How can a small helical binder cover a patch of nonpolar β-strand side chains while also accommodating the charged groups around it? That is the problem posed by this site on a SAF domain-containing protein from Pseudonocardiaceae. Burying nonpolar surface is generally favorable, but taking water away from a charge or a backbone amide is costly unless a partner takes its place.

Target sequence: MLATLAAVMALQPRPGPASDGVPVLVAARDLAPGHVLEPDDVARRTMPAELAPGGVLSEVDEATGRVLGTASRSGEPLTDVRLAGPAQTALTTGDPRHAAVPIRLADPDVADLLHPGRRVDIVTTATRSGNSSVLAEQAPVIAVRPTGDRHDQGRLIVVGLPEGLAPAVAAASLTQSVTVTLR

Starting binder, 67 residues: SHMAAFANLSLDELKDISVQYPEYMDQQIREARDVEGNPEAAAALREHKYENKREFDELIAEKEAAQ

A model of the two together, with the target as the first chain:
């Protein structure tokens, strides 16, 4: 009975984990929140699989162009929840470090499709290169100001962002036209 | 404070947002408690709700006094 279970556990060869490390990306230097990752900001390292955090990135292409949502120290593994996007936003929506950011939408008709709790991607409508870019993915809408009789101001919404991302998005909204896309 | 980004909003805009913010937070508290089964997260969200409500009320009071 119990001896049979114990014998099976005792008879298992210990597969040697020592020969395999897994590739992980780490920060190559101290990185601030809101920083757009470049290839030189990350380095590949080999780490024992049992020490690798869940969701850790392993390829430079997975990180390049992504916005860092929380500060990272040099040598710290980069995980998907530390980058701007659905996983980061969902985890920090209710966190005290979560920030509410007001955004004026250039197209007020888009606001008619929004309600609190809806998740949106925040995008610029122009960059220096002429391309739009995604500032945040799956950000929750916190508030949608009702349309009054003022059509020349655009529509005001409030979105939730991780504290580390909020300054970058707020700054981008002051210098560029910003809108949202629905999923 | 977290409210610096809101300082340029009009009084009417602030009042409209201040009504909606607690409702949103109540939805998040229910999600954490009832769907995620995480009463500690729900309690942290409740504290966040009260702190932000107080900050909105203070900013609104400041703008009313400056009129």

All structures here, and all verdicts on whether binding rises, falls or holds steady, come from computation rather than measurement. Each round is compared with the baseline, the best design so far. Replacements are always in the binder, and residues numbered above 67 belong to the target.

What is the predicted effect of L9Y/I17V/Q28R on binding? In the starting binder, loop residue L9 rests on target L156, while in helix 2, I17 covers L156 and V158 and Q28 grazes T93. Strongly negative. The variant has no reliable modelled position on the target. A larger, more polar group at 9 and a shorter one at 17 may spoil the fit around L156, though the three replacements cannot be separated.

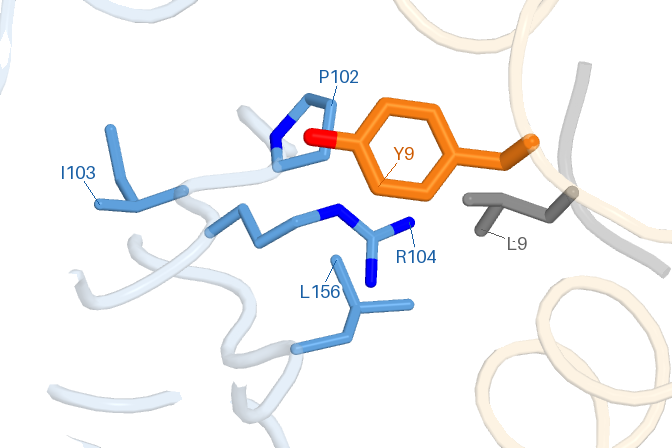
L9Y near target P102, R104 and L156, with the old side chain gray, the new one orange and target residues blue. Each close-up shows one of several predicted models, with close polar atoms joined by dashes; the description keeps to bonds found in a majority of the models.

Is it true that E13K/Y24W would leave predicted binding unaffected? In helix 2, E13 forms salt bridges with target R104 and R145, and Y24 lies against P140 and I142. No, it would drop sharply. No convincing complex emerges. Lysine plausibly turns attraction to the arginines into repulsion, and the larger ring at 24 may add a cost.

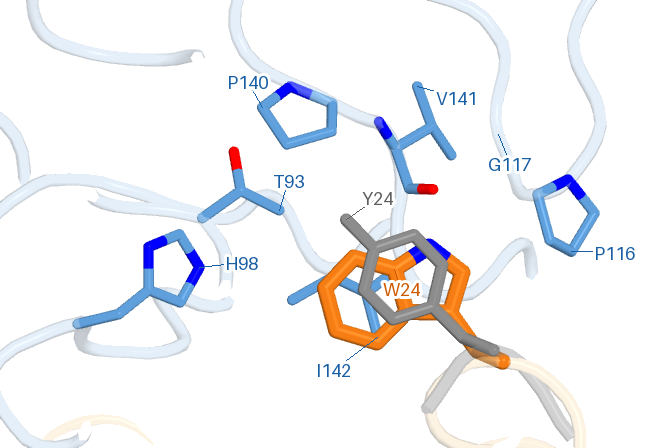
Y24W overlaid on the earlier pose, near target P116, P140 and I142.

Does E13W/I17W leave computed binding unchanged? The old side chains sit one helical turn apart, and both touch target L156. No, it goes far down. The binder's placement becomes uncertain. Two bulky indoles probably crowd this surface, and neither supplies glutamate's negative charge.

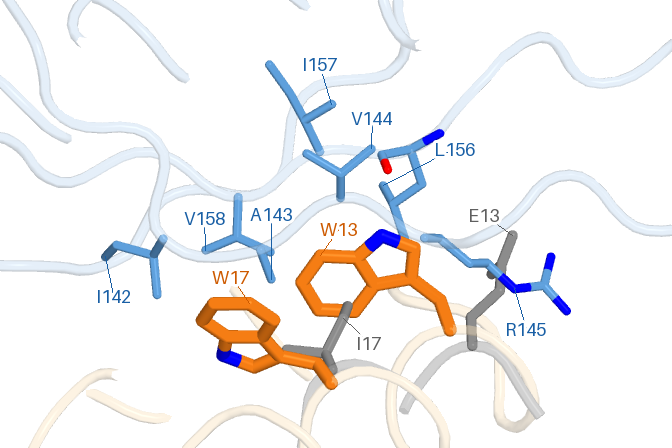
E13W/I17W overlaid on the earlier pose, near target R145, L156 and V158.

What does Q20V/Y24I do to predicted binding? Q20, in helix 2, lies on target A143 and hydrogen-bonds to the backbone of V144, while Y24 covers P140 and I142. It weakens it. The new contacts cannot be read with confidence. Valine has no side-chain hydrogen-bonding group and isoleucine lacks tyrosine's broad face, so either could contribute.

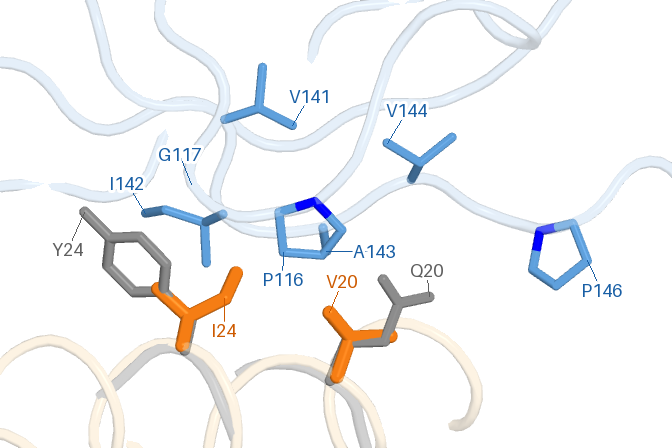
Q20V/Y24I overlaid on the earlier pose, near target I142, A143 and V144.

Would E13D/Q28Y leave modelled binding unaffected? E13 pairs with target R104 and R145, whereas Q28 only brushes T93. No, it would fall steeply. No dependable bound arrangement is found. Aspartate keeps the charge but is one carbon shorter, so reach may matter, although the tyrosine at 28 could also be responsible.

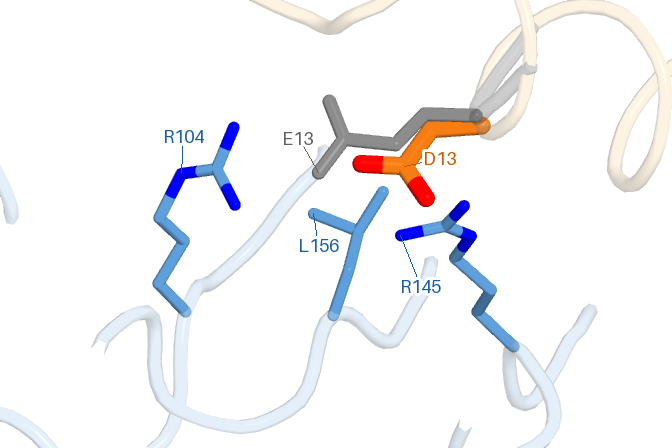
E13D overlaid on the earlier pose, near target R104, R145 and L156.

Is predicted binding unchanged by D16K/Y24I? D16, in helix 2, makes a salt bridge to target R145 and touches P146, and Y24 meets P140 and I142. No, it goes down a long way. The model cannot settle on a complex. Y24I does less harm when paired with Q20V, which suggests that a positive charge facing R145 is especially costly.

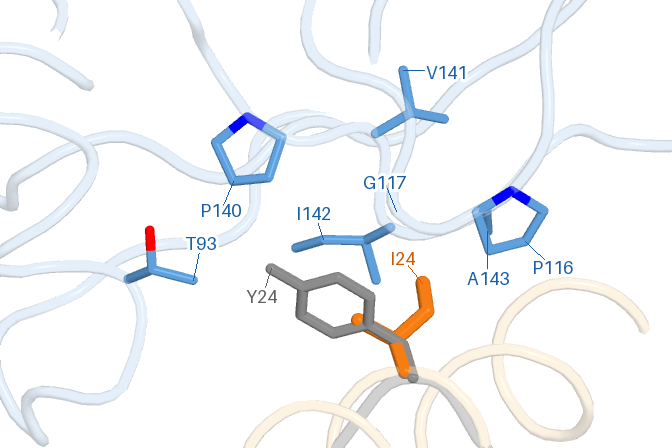
Y24I overlaid on the earlier pose, near target P140, V141 and I142.

What is the predicted effect of A5L/Q27R/A32N? A5, in helix 1, touches target P102, while Q27 and A32 in helix 2 have no lasting contact. Positive. L5 keeps P102 and also reaches V101 and A170. R27 grazes P116, N32 has no steady partner, and binder Y21 loses its contact with I142. Leucine filling a nonpolar space is the likeliest explanation, but it is not tested alone. All three replacements enter the baseline.

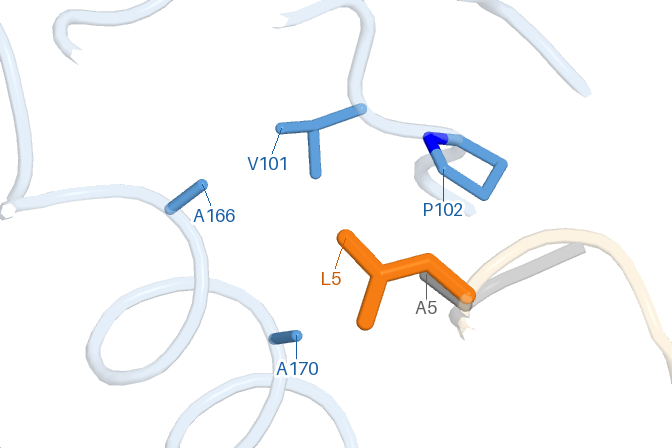
A5L near target V101, P102, A166 and A170.

Is it true that L9F/I17F would leave computed binding unaffected? L9 and I17 share target L156, and I17 also meets V158. No, it would drop greatly. The variant cannot be placed reliably. Both positions remain hydrophobic, so shape is the probable issue: at least one may lack room for a rigid ring.

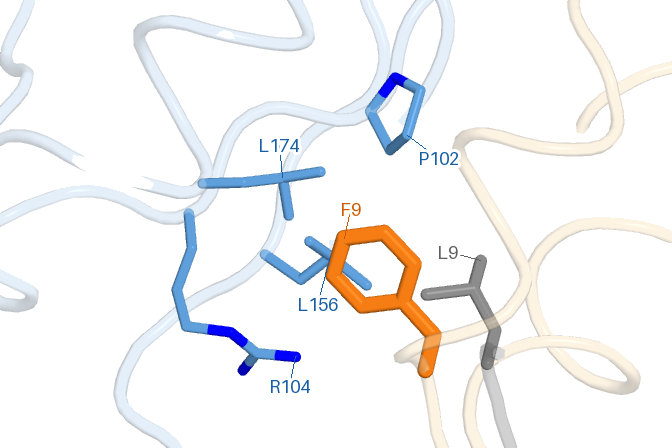
L9F near target P102, R104, L156 and L174.

Does E55G leave predicted binding unchanged? E55 sits in helix 3 and makes no consistent contact with the target. No, it goes up. G55 makes none either, so the contacts do not explain the gain, and glycine usually destabilizes a helix. E55G joins the baseline.

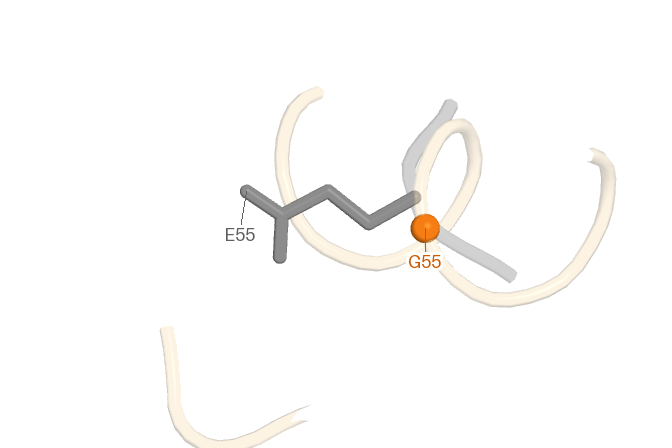
E55G, with no target residue close enough to be drawn.

How does L9P/D12M/L45A affect modelled binding? L9 lies on target L156, D12 in helix 2 has a backbone hydrogen bond with R145, and L45 in helix 3 rests on G94. Very negatively. There is no trustworthy complex to inspect. Proline may distort the loop, alanine offers less packing surface, and methionine removes a negative charge near an arginine. Any of these could matter.

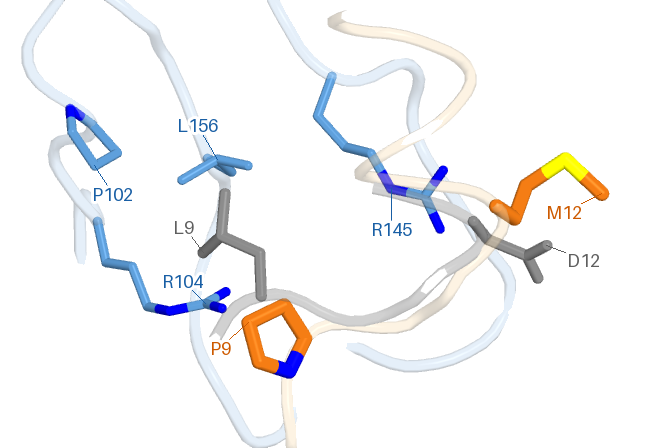
L9P/D12M overlaid on the earlier pose, near target P102, R145 and L156.

Would predicted binding be unaffected by Q20E/Y24L/N32Y? In the current baseline, Q20 hydrogen-bonds to the target backbone at V144, Y24 covers I142, and N32 skims T93 and G94. No, it would be far weaker. The bound geometry is unresolved. Glutamate loses glutamine's hydrogen-bond donor and may be a poor partner for the backbone, but the other two replacements cloud that reading.

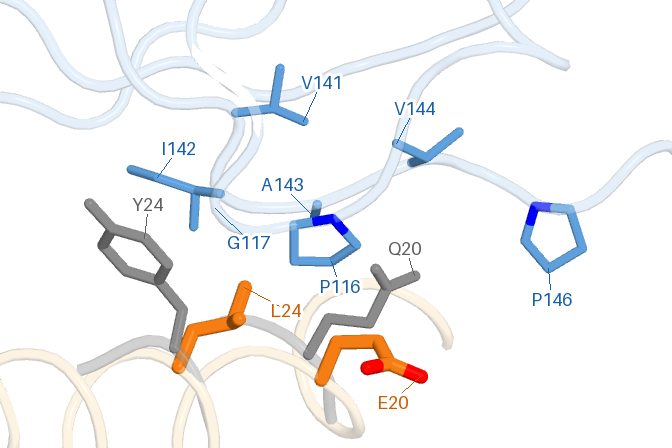
Q20E/Y24L overlaid on the earlier pose, near target I142, A143 and V144.

Does E13V alone leave computed binding unchanged? E13 now forms a salt bridge with target R104 and lies against R145 and L156. No, it goes down sharply. No credible pose remains, and here the loss belongs to a single replacement. Together with the lysine, tryptophan and aspartate variants, it suggests that position 13 needs both negative charge and sufficient length.

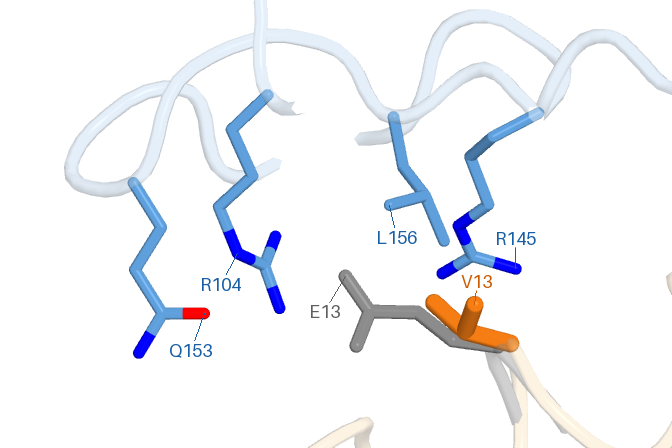
E13V overlaid on the earlier pose, near target R104, R145 and L156.

What is the expected effect of P22V/A41K on binding? Neither P22 in helix 2 nor A41 in helix 3 has a steady target partner. Positive. V22 still has none, K41 lightly meets the target loop at T93, G94 and D95, and binder Y21 gains contact with A100. Removing a proline may make helix 2 more regular, or lysine may benefit from the nearby acidic D95. Both replacements are carried forward.

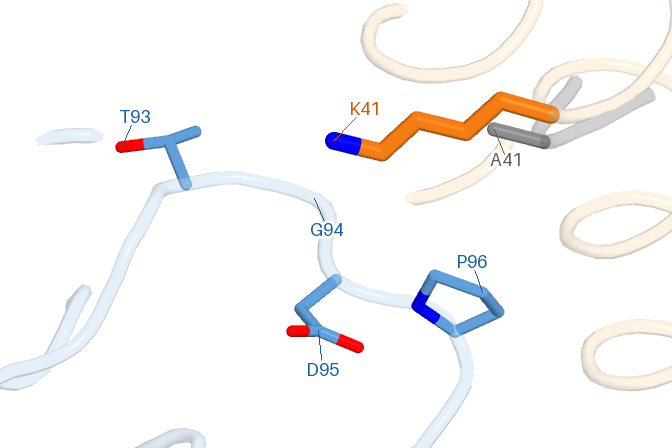
A41K near target T93, G94, D95 and P96.

Is it true that L5A/N8P would leave predicted binding unaffected? L5 fits against target V101, P102 and A170, while loop residue N8 has no regular contact. No, it would drop substantially. A5 retains only P102, and P8 adds no contact. Elsewhere, binder H2 loses A99 and binder E51 gains a salt bridge to R97. The loss fits a packing role for leucine, although proline may also strain the loop.

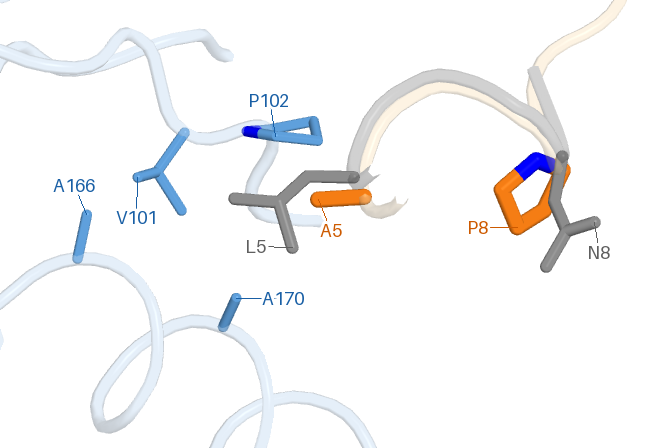
L5A/N8P near target V101, P102, A166 and A170.

Does modelled binding stay the same with H2Y/L5A/A44R? H2, near the binder's N-terminus, touches target A99, E163 and A166, L5 spans V101, P102 and A170, and A44 in helix 3 meets P96. No, it goes down. Y2 lies on P167 instead, A5 reaches only P102, and R44 just brushes G94. Both variants that restore alanine at 5 fare worse, which supports leucine there without isolating its effect.

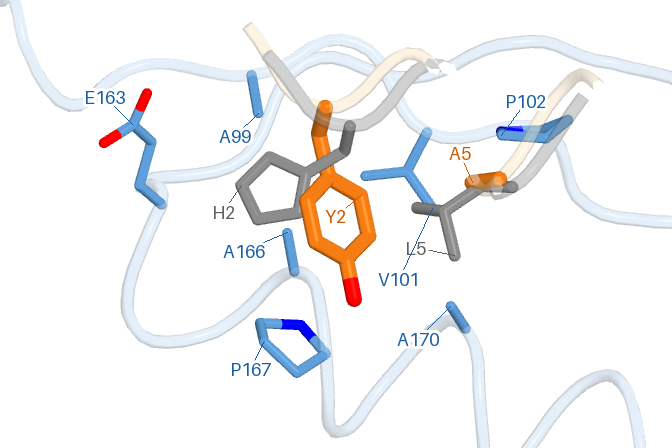
H2Y/L5A near target A99, P102, E163, P167 and A170.

What is the computed effect of D12H/D16S on binding? Both aspartates engage target R145, D12 through a backbone hydrogen bond and D16 through a salt bridge and packing. Strongly negative. H12 and S16 contact P146 instead, and binder I17 gains A143. The new packing apparently cannot make up for removing two acidic partners from the arginine.

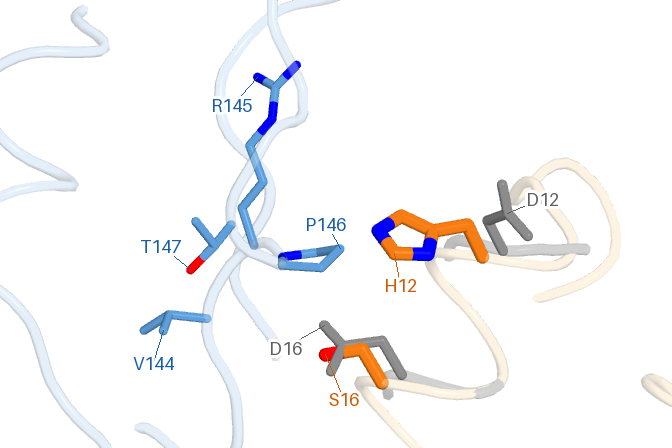
D12H/D16S near target V144, R145, P146 and T147.

Would Q20Y/K41H leave predicted binding unaffected? Q20 touches target A143 and hydrogen-bonds to the V144 backbone, while K41 skims the loop from T93 to D95. No, it would fall a great deal. Y20 lies on A143 and P146 but loses the hydrogen bond, and H41 rests on G94 and P96. Binder E13 regains a salt bridge to R145 and is no longer close to the like-charged D149. A drop despite these changes hints that the hydrogen bond matters, as do the valine and glutamate variants, though position 20 is never changed alone.

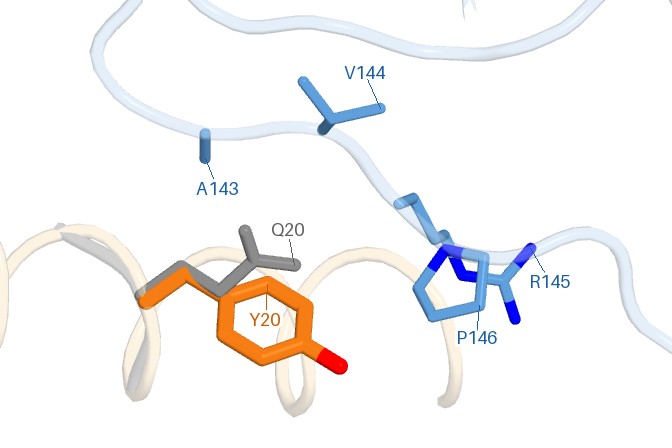
Q20Y near target A143, V144 and P146, with the old binder overlaid on the new pose.

The best design of the series is the starting binder with A5L/P22V/Q27R/A32N/A41K/E55G. It ranks far above the start in predicted binding, and its interface is modelled with confidence.

Its sequence: SHMALFANLSLDELKDISVQYVEYMDRQIRENRDVEGNPEKAAALREHKYENKRGFDELIAEKEAAQ

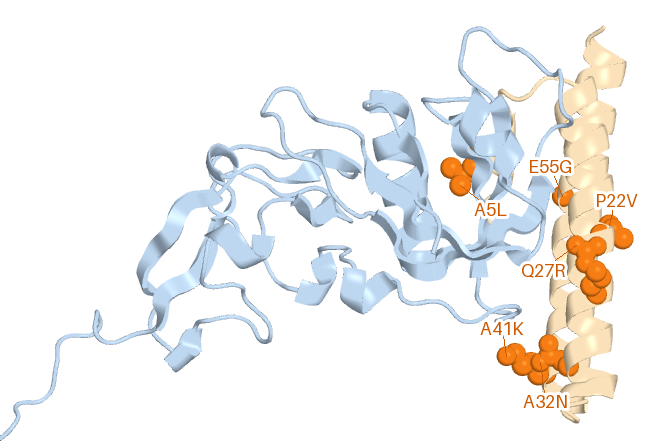
The whole final complex, with the target pale blue, the binder pale orange and side chains that differ from the start as orange spheres.

Against this target, the predictions favor a closely fitted nonpolar center. Binder L5 covers target V101, P102 and A170, while L9 and I17 close around L156. F6, which is never varied, lies on A100, V101, P102 and V158. Y21 and Y24 extend the packing to I142, and A44, L45 and H48 gather around P96. Aliphatic side chains of leucine's size appear to suit positions 5, 9 and 17. Every variant with a ring at 9 or 17, or without tyrosine at 24, ranks lower, though each carries more than one replacement.

Around that center, the predictions favor specific polar partners: glutamate at 13 for target R104, aspartates at 12 and 16 for R145, and glutamine at 20 for the V144 backbone. The evidence is most direct for E13. They disfavor reversing or removing these charges, shortening the side chain at 13, or trading the hydrogen bond at 20 for bulk. Outside the main contacts, they also favor G55 and the pair V22 and K41, for reasons the interface leaves uncertain.